Researcher: The binder covers a mostly helical surface on a glycosyltransferase family 1 protein, where alanines and larger nonpolar residues lie among acidic side chains.

The target sequence is: MFEEKLDALAQMMAEHMAAPFPPGFRGLSIAGRDMVLLDADSYAYAAVVLEGPLEERRRAGLSRLTEAFEKVLPAIGDEYGAKYYTHVRDMAVLAAEIETLRDK

The starting nanobody is: EVQLVESGGGVVQPGGSLRLSCAASGFIISRHYTYWYRQAAGIERELIASITRGGRTKYVDSVKGRFTISRDNSENTMYLQMNSLRAEDTGLYYCAALEFDVELFSINFYWGQGTLVTVSS

Predicted structure:
């Protein structure tokens, strides 16, 4: 189960690498979040989680990141942009789930 | 230095077969998540097959049953066996690997240069 979650995270990252960044989202802020940074930060957290446990301060950052999507996603009007960032959200949430399992 | 080099592309008729190779240097291929992607002209790159560190494989529906990803650890090489090829399989095929550099504390997604597969009569 834990290894299956790691494998799923790696798969989602590979799928993310194939998806083009949404046109018009560079320089865009939605719900207080720079969309390029939201994408990059989510990817970085996922990659570090694949390699091992996060430090405690980083776990708090990941938790705040996953919460940000609750306001960001409904505010994306672009159909492709919404699909793209739903995948990014799902990567971050899976990374957080893995960290929760590690915390036990 | 990490390098991925694809080979084995060529021209085949519909229904034919090809085996692509992805030779790795600078890392041990079996210790990494590794992938095959393809890109047809005018279309975005598509992830088509993956193999986990534990050897589990996954495929997109359009190639499932026709393509097989594998690796030969003694050659440090990953393969894509492509059977029952169709015109829509035409494109540039890339291998890729996810690597975490412990010394630089950085995450890298390495790509090969690609090998061309053309399926035509």
């Amino acid at each position: 189960m834990f290894e299956e979650k790691l494998d799923a995270l790696a798969q989602m990252m590979a799928e993310h690498m194939a998806a083009p960044f949404p046109p018009g989202f560079r320089g865009l802020s939605i719900a207080g979040r720079d969309m390029v940074l939201l994408d990059a930060d989510s990817y970085a957290y996922a990659a570090v989680v694949l390699e091992g446990p996060l430090e405690e301060r980083r776990r708090a950052g990941l938790s705040r990141l996953t919460e940000a999507f609750e306001k960001v996603l409904p505010a994306i009007g672009d159909e492709y942009g919404a699909k793209y960032y739903t995948h990014v959200r799902d990567m971050a949430v899976l990374a957080a789930e893995i960290e929760t399992l590690r915390d036990k | 230095e990490v390098q991925l080099v694809e080979s084995g592309g060529g021209v085949v008729q519909p229904g034919g077969s090809l085996r692509l190779s992805c030779a790795a240097s600078g890392f041990i291929i079996s210790r990494h998540y590794t992938y095959w992607y393809r890109q047809a002209a005018g279309i975005e790159r598509e992830l088509i097959a993956s193999i986990t560190r534990g050897g589990r494989t996954k495929y997109v529906d359009s190639v499932k049953g026709r393509f097989t990803i594998s690796r030969d650890n003694s050659e440090n090489t990953m393969y894509l066996q492509m059977n029952s090829l169709r015109a829509e399989d035409t494109g540039l095929y890339y291998c890729a690997a996810l690597e975490f550099d412990v010394e630089l504390f950085s995450i890298n997604f390495y790509w090969g240069q690609g090998t061309l597969v053309t399926v035509s009569s």

How do they meet?

Modeller: These structures and binding outcomes are predictions, with no measurements behind them. Numbering runs sequentially along each chain, not by an antibody scheme. The binder's Tyr33, Tyr35, Tyr37 and CDR2 loop lie along the target helix carrying Asp7, Ala10, Gln11 and Ala14. CDR3 reaches the target's Met13 and Met17, plus another helical stretch bearing Tyr43, Ala47 and Glu51.

Researcher: What does F100I in CDR3 do?

Modeller: The modelled interaction gets much stronger. Phe100 rests against the target's Glu51, whereas Ile100 also reaches Ala47, Val48 and Leu50. The binder's Val102 and Phe105 gain packing too, although Tyr35, Thr52 and Leu98 lose contacts. A compact, branched side chain probably settles against this helix better than a ring. This becomes the best design so far.

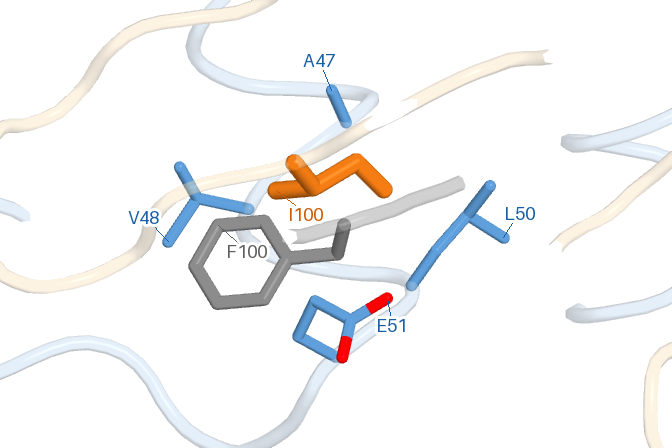
F100I, with the old side chain gray, the new one orange, and target Ala47, Val48, Leu50 and Glu51 blue. These views use one predicted model apiece and draw its polar contacts as dashes; the text follows the consensus of the predictions, so the two can differ.

Researcher: And I100Y at the same position?

Modeller: That is expected to hurt. Tyr100 keeps the target's Val48 and Glu51 but loses Ala47 and Leu50, and the binder's Val102 loses its packing. Hydrogen bonds gained by the binder's Tyr33 and Tyr35 apparently cannot offset the return of a bulky ring. Ile100 stays.

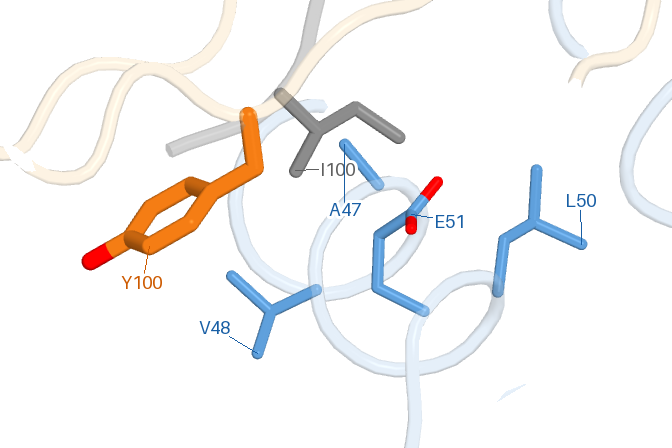
I100Y beside target Ala47, Val48, Leu50 and Glu51.

Researcher: What about F109N, further along CDR3?

Modeller: Predicted binding is about the same. Asn109 lies against the target's Met17, as Phe109 does, and adds a hydrogen bond to Tyr43. Losses elsewhere, including the bond from binder Ser50 to target Gln11, may cancel that addition. Phe109 is retained.

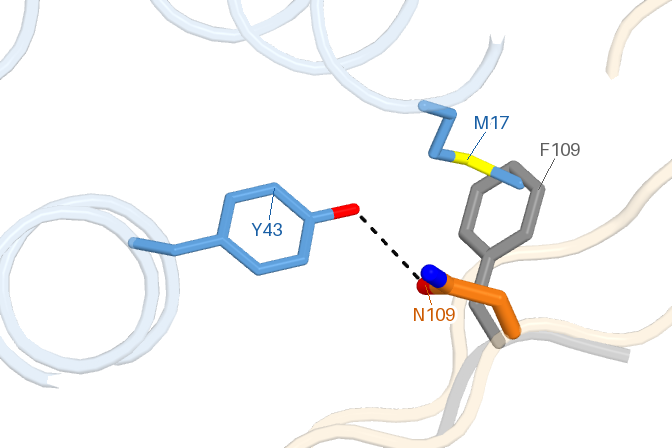
F109N with target Met17 and Tyr43.

Researcher: How does R53Q in CDR2 fare?

Modeller: The predicted effect is neutral. Arginine's salt bridge to the target's Glu51 becomes a hydrogen bond from glutamine, suggesting that an uncharged polar partner can serve here. The mutation is not carried forward.

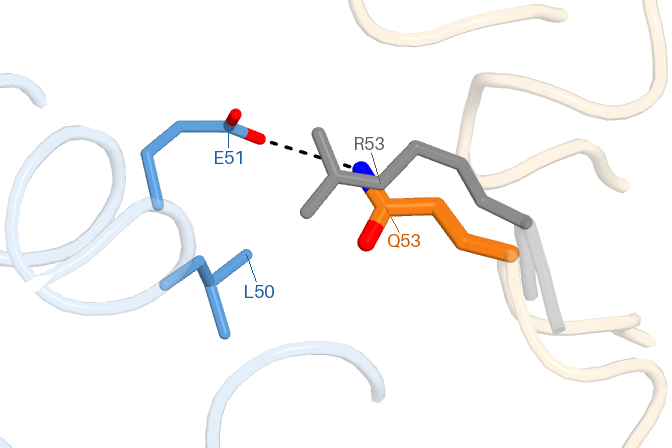
R53Q near target Leu50 and Glu51.

Researcher: The next trial pairs G54K in CDR2 with I100V. What happens?

Modeller: Together they bring a predicted gain. Gly54 has no lasting contact, while Lys54 grazes the target's Glu3, placing positive charge near an acid. Val100 keeps the target's Ala47, Val48 and Glu51 but gives up Leu50. Either the charge or the smaller branch could be responsible. Both mutations enter the best design so far.

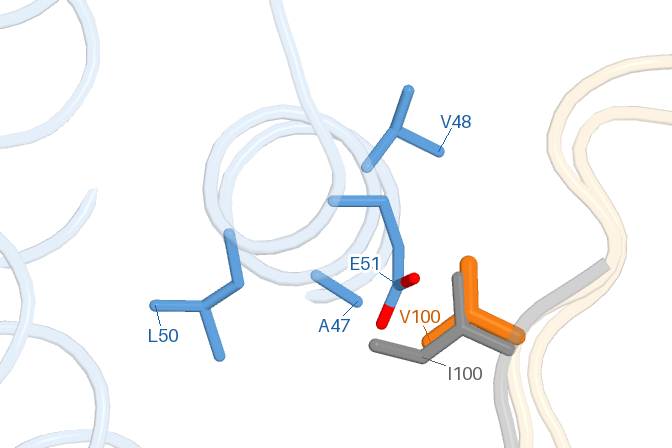
I100V against target Ala47, Val48, Leu50 and Glu51.

Researcher: What follows from Y33F in CDR1?

Modeller: A large predicted loss. Both rings sit against the target's Ala10 and Leu50, so the contacts do not explain it. The tyrosine hydroxyl bonds to the target's Asp7 in the starting design, which hints at a polar role, but that bond is absent from the best design so far. Tyr33 stays.

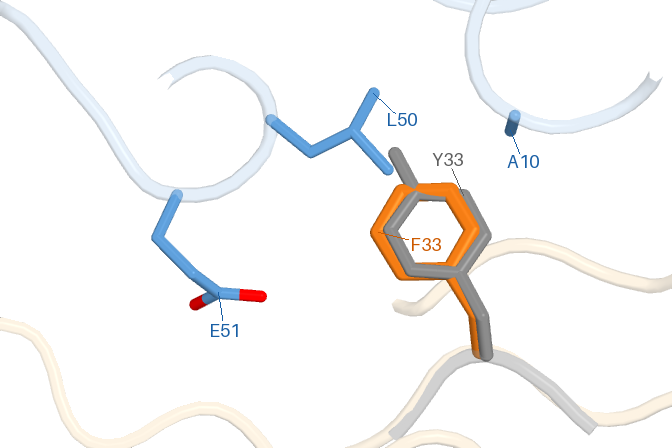
Y33F with target Ala10, Leu50 and Glu51.

Researcher: Suppose CDR3 takes V100K and F109E together.

Modeller: That is computed to be highly unfavorable, and neither is kept. Val100 normally covers the target's Ala47, Val48 and Glu51, and Phe109 covers Met17. The variant cannot be placed reliably, so its contacts are unknown. Burying charges on largely nonpolar patches is a plausible cost, but the two effects cannot be separated.

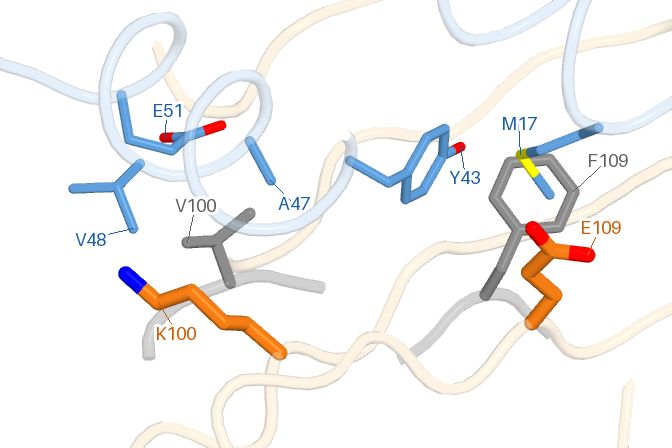
V100K and F109E with target Met17, Tyr43, Ala47, Val48 and Glu51.

Researcher: And K54I with F105M?

Modeller: The modelled interaction hardly changes. Ile54 loses lysine's light touch on the target's Glu3. In CDR3, Met105 covers the same target residues as phenylalanine, namely Ala44, Tyr45, Val48 and Arg58, while the backbone of binder Val102 and Glu103 gains hydrogen bonds to Arg58. A flexible nonpolar chain seems able to stand in for the ring. Neither mutation is adopted.

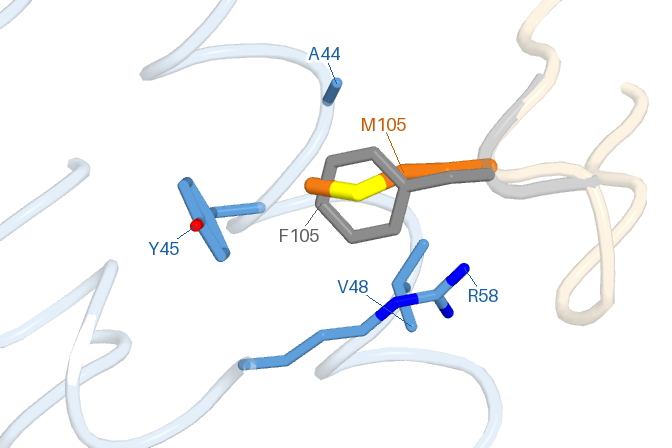
F105M against target Ala44, Tyr45, Val48 and Arg58.

Researcher: What about K54R with I107G?

Modeller: There is no clear predicted change. Arg54 turns the glancing contact with the target's Glu3 into a salt bridge. In CDR3, Ile107 lies against the target's Tyr43, Ala44 and Ala47, whereas glycine only skims Tyr43 and Ala47. The binder's Leu98 shifts from target Tyr43 to Met13, and its Tyr35 bonds to the Ala10 backbone. These changes may balance out, and the pair is set aside.

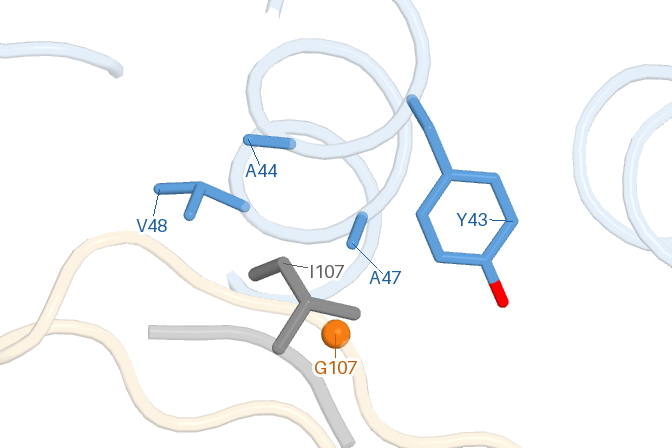
I107G beside target Tyr43, Ala44, Ala47 and Val48.

Researcher: Back in CDR1, what does Y33I do?

Modeller: The modelled interaction gets much weaker. Tyrosine spans the target's Ala10 and Leu50, but isoleucine scarcely reaches Leu50. Taken with Y33F, this suggests that the position needs both the ring's reach and its hydroxyl. Tyr33 remains.

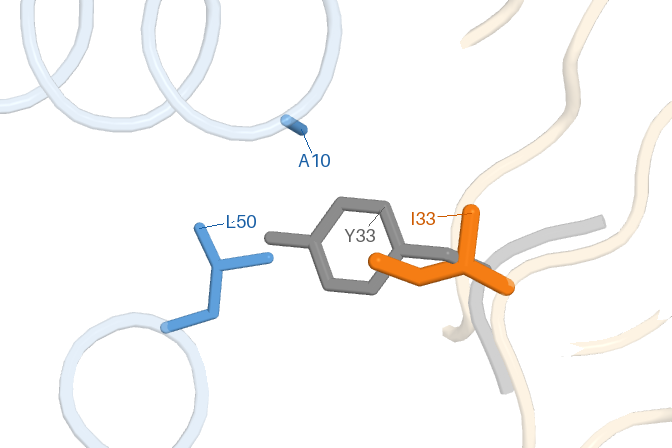
Y33I near target Ala10 and Leu50.

Researcher: How does V100Y compare with the best design so far?

Modeller: The predicted effect is strongly negative. Tyr100 still meets the target's Ala47, Val48 and Glu51, but the binder's Val102 loses its hold on Val48 and Glu51, just as with I100Y. A ring here probably keeps the neighboring part of the loop from lying close. Val100 stays.

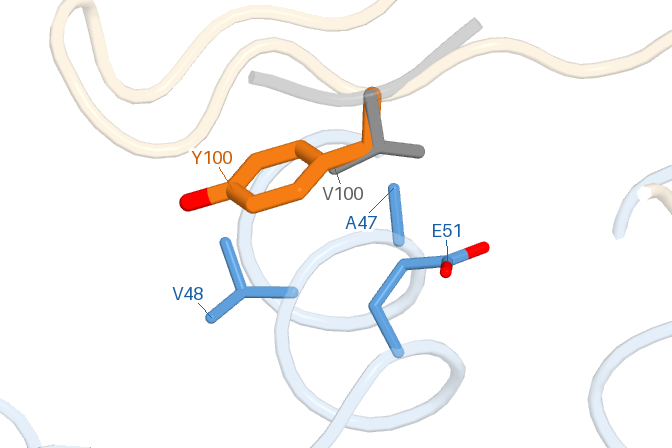
V100Y against target Ala47, Val48 and Glu51.

Researcher: What about Y35V in CDR1 with R56N in CDR2?

Modeller: The pair is expected to hurt badly and is dropped. Beforehand, Tyr35 rests on the target's Ala14 and Arg56 forms a salt bridge with Asp7. Afterward, no dependable binding arrangement emerges. Losing the ring, the charge or both could account for it.

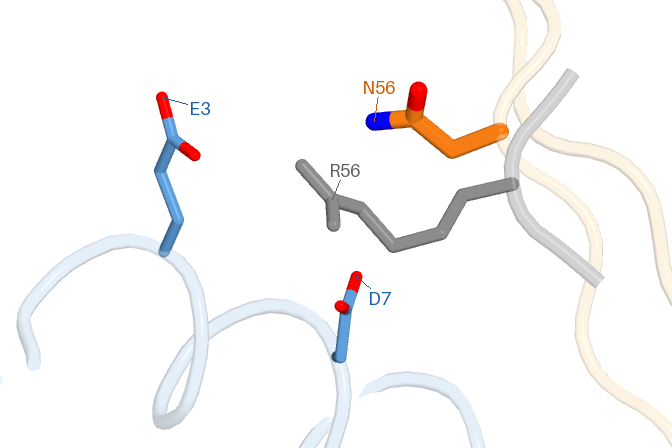
R56N with target Glu3 and Asp7.

Researcher: And R53H on its own?

Modeller: It is computed to be roughly neutral. Here Arg53 bonds to the target's Leu50 backbone and pairs with Glu51, while histidine only brushes Glu51. As with glutamine, the salt bridge appears dispensable, perhaps because water competes for these groups. Arg53 is kept.

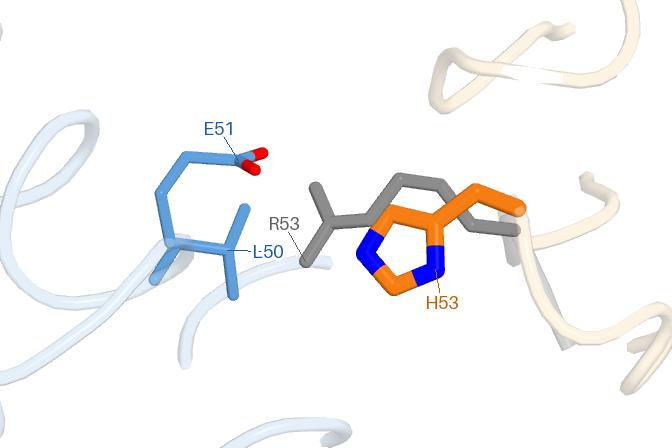
R53H beside target Leu50 and Glu51.

Researcher: What happens when S50T in CDR2 accompanies I107G?

Modeller: The combination is computed to be favorable. Ser50 hardly reaches the target's Gln11, whereas Thr50 hydrogen bonds to it, possibly because branching steadies the hydroxyl. Gly107 again gives up most of isoleucine's packing. The binder's Tyr33 and Tyr35 gain bonds to target Asp7 and the Ala10 backbone, and its Leu98 trades Tyr43 for Met13. Neither mutation is tested alone, so credit belongs to the pair, which joins the best design so far.

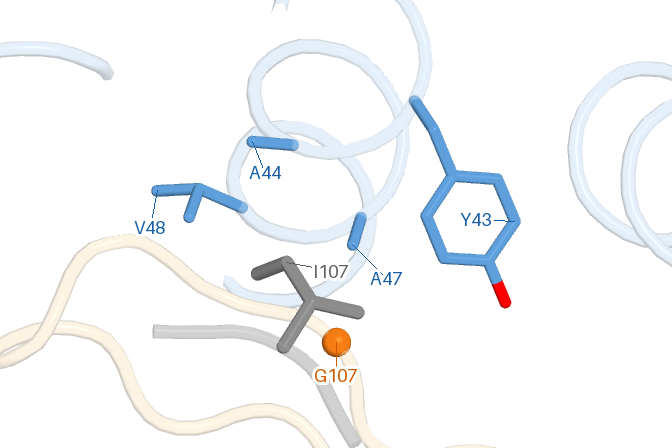
I107G with target Tyr43, Ala44, Ala47 and Val48.

Researcher: How about Y35E with L98N in CDR3?

Modeller: That gives a large predicted loss. Tyr35 bonds to the target's Ala10 backbone and covers Ala14, while Leu98 meets Met13. The variant's placement is too uncertain to assign new contacts. Polar replacements probably suit this nonpolar stretch poorly, though neither can be blamed alone. Both are discarded.

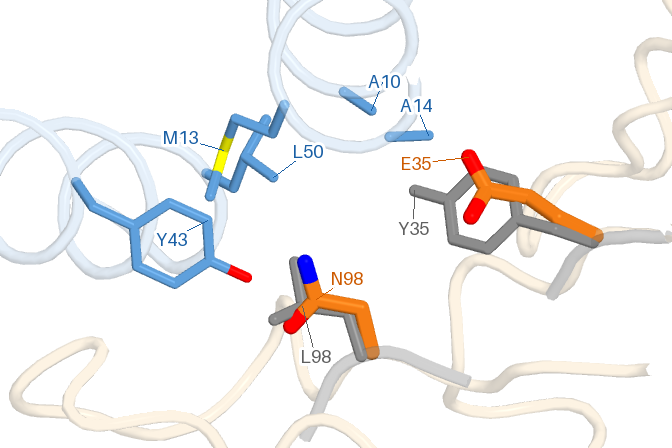
L98N and Y35E laid onto the earlier design's pose, with target Ala10, Met13, Ala14, Tyr43 and Leu50.

Researcher: And Y35M with R53W?

Modeller: The modelled interaction gets weaker. Met35 still covers the target's Ala14 but lacks the hydroxyl that bonds to the Ala10 backbone. Trp53 exchanges arginine's polar contacts for faint ones with the target's Leu6 and Leu50. Earlier tolerance at position 53 points toward Tyr35's loss, but tryptophan's bulk may also matter. Neither is retained.

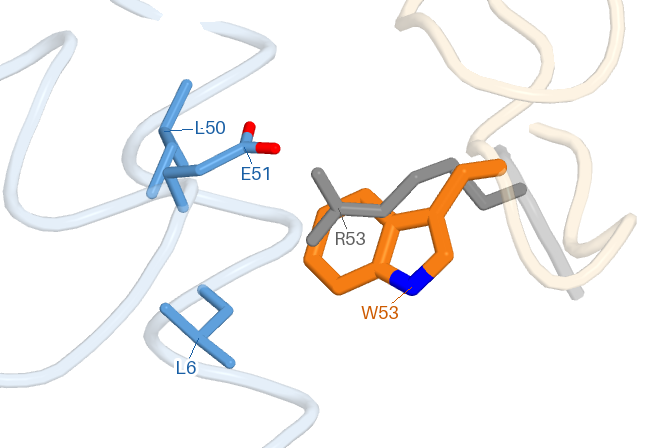
R53W near target Leu6, Leu50 and Glu51.

Researcher: What does R56Y with F105G do?

Modeller: Its predicted effect is strongly negative. Arg56 forms salt bridges with the target's Glu3 and Asp7, while tyrosine merely grazes Asp7. Phe105 covers the target's Ala44, Tyr45, Val48, Leu54 and Arg58, a patch glycine hardly touches. The binder's Val100 and Val102 also lose target Val48. Lost charge pairing and lost packing could both contribute, and the pair is rejected.

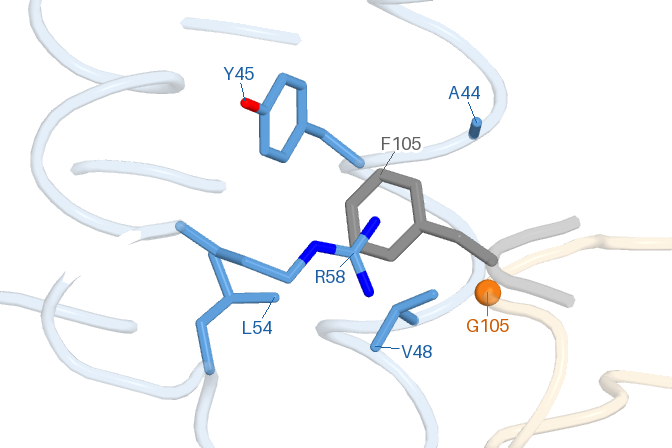
F105G beside target Ala44, Tyr45, Val48, Leu54 and Arg58.

Researcher: Which design ranks best overall?

Modeller: The one carrying S50T, G54K, F100V and I107G, a large predicted gain over the start, with a confidently modelled interface.

Its sequence is: EVQLVESGGGVVQPGGSLRLSCAASGFIISRHYTYWYRQAAGIERELIATITRKGRTKYVDSVKGRFTISRDNSENTMYLQMNSLRAEDTGLYYCAALEVDVELFSGNFYWGQGTLVTVSS

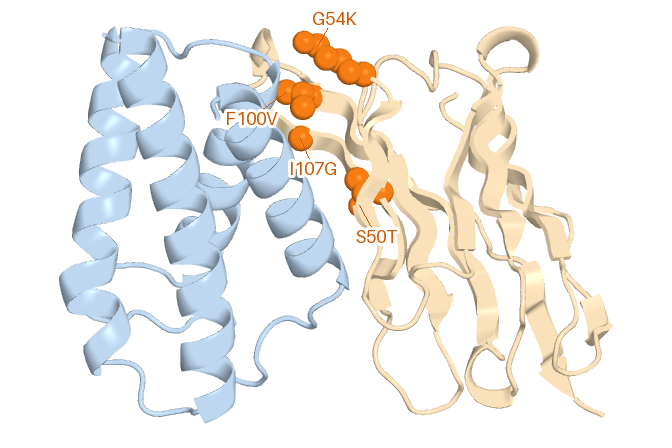
The whole final complex, with the target pale blue, the binder pale orange, and side chains that differ from the start as orange spheres.

Researcher: What does this target want from a binder?

Modeller: The predictions favor tyrosines at binder positions 33 and 35, whose rings cover alanines while their hydroxyls bond to the target's Asp7 and Ala10 backbone. Framework Tyr37 makes similar contacts at Ala14, though it is untested. In CDR2, they favor Thr50 facing the target's Gln11, and Lys54 and Arg56 facing the acidic patch of Glu3 and Asp7, with evidence coming only from paired mutations.

In CDR3, they favor a compact, branched nonpolar residue at 100, leaving room for Val102, and probably substantial nonpolar side chains at 98 and 105. Positions 53, 107 and 109 appear more forgiving. The predictions argue against rings at 100 and against replacing Tyr33. Less directly, they warn against replacing Tyr35 or Arg56, stripping the side chain from 105, or putting charges on the target's nonpolar patches.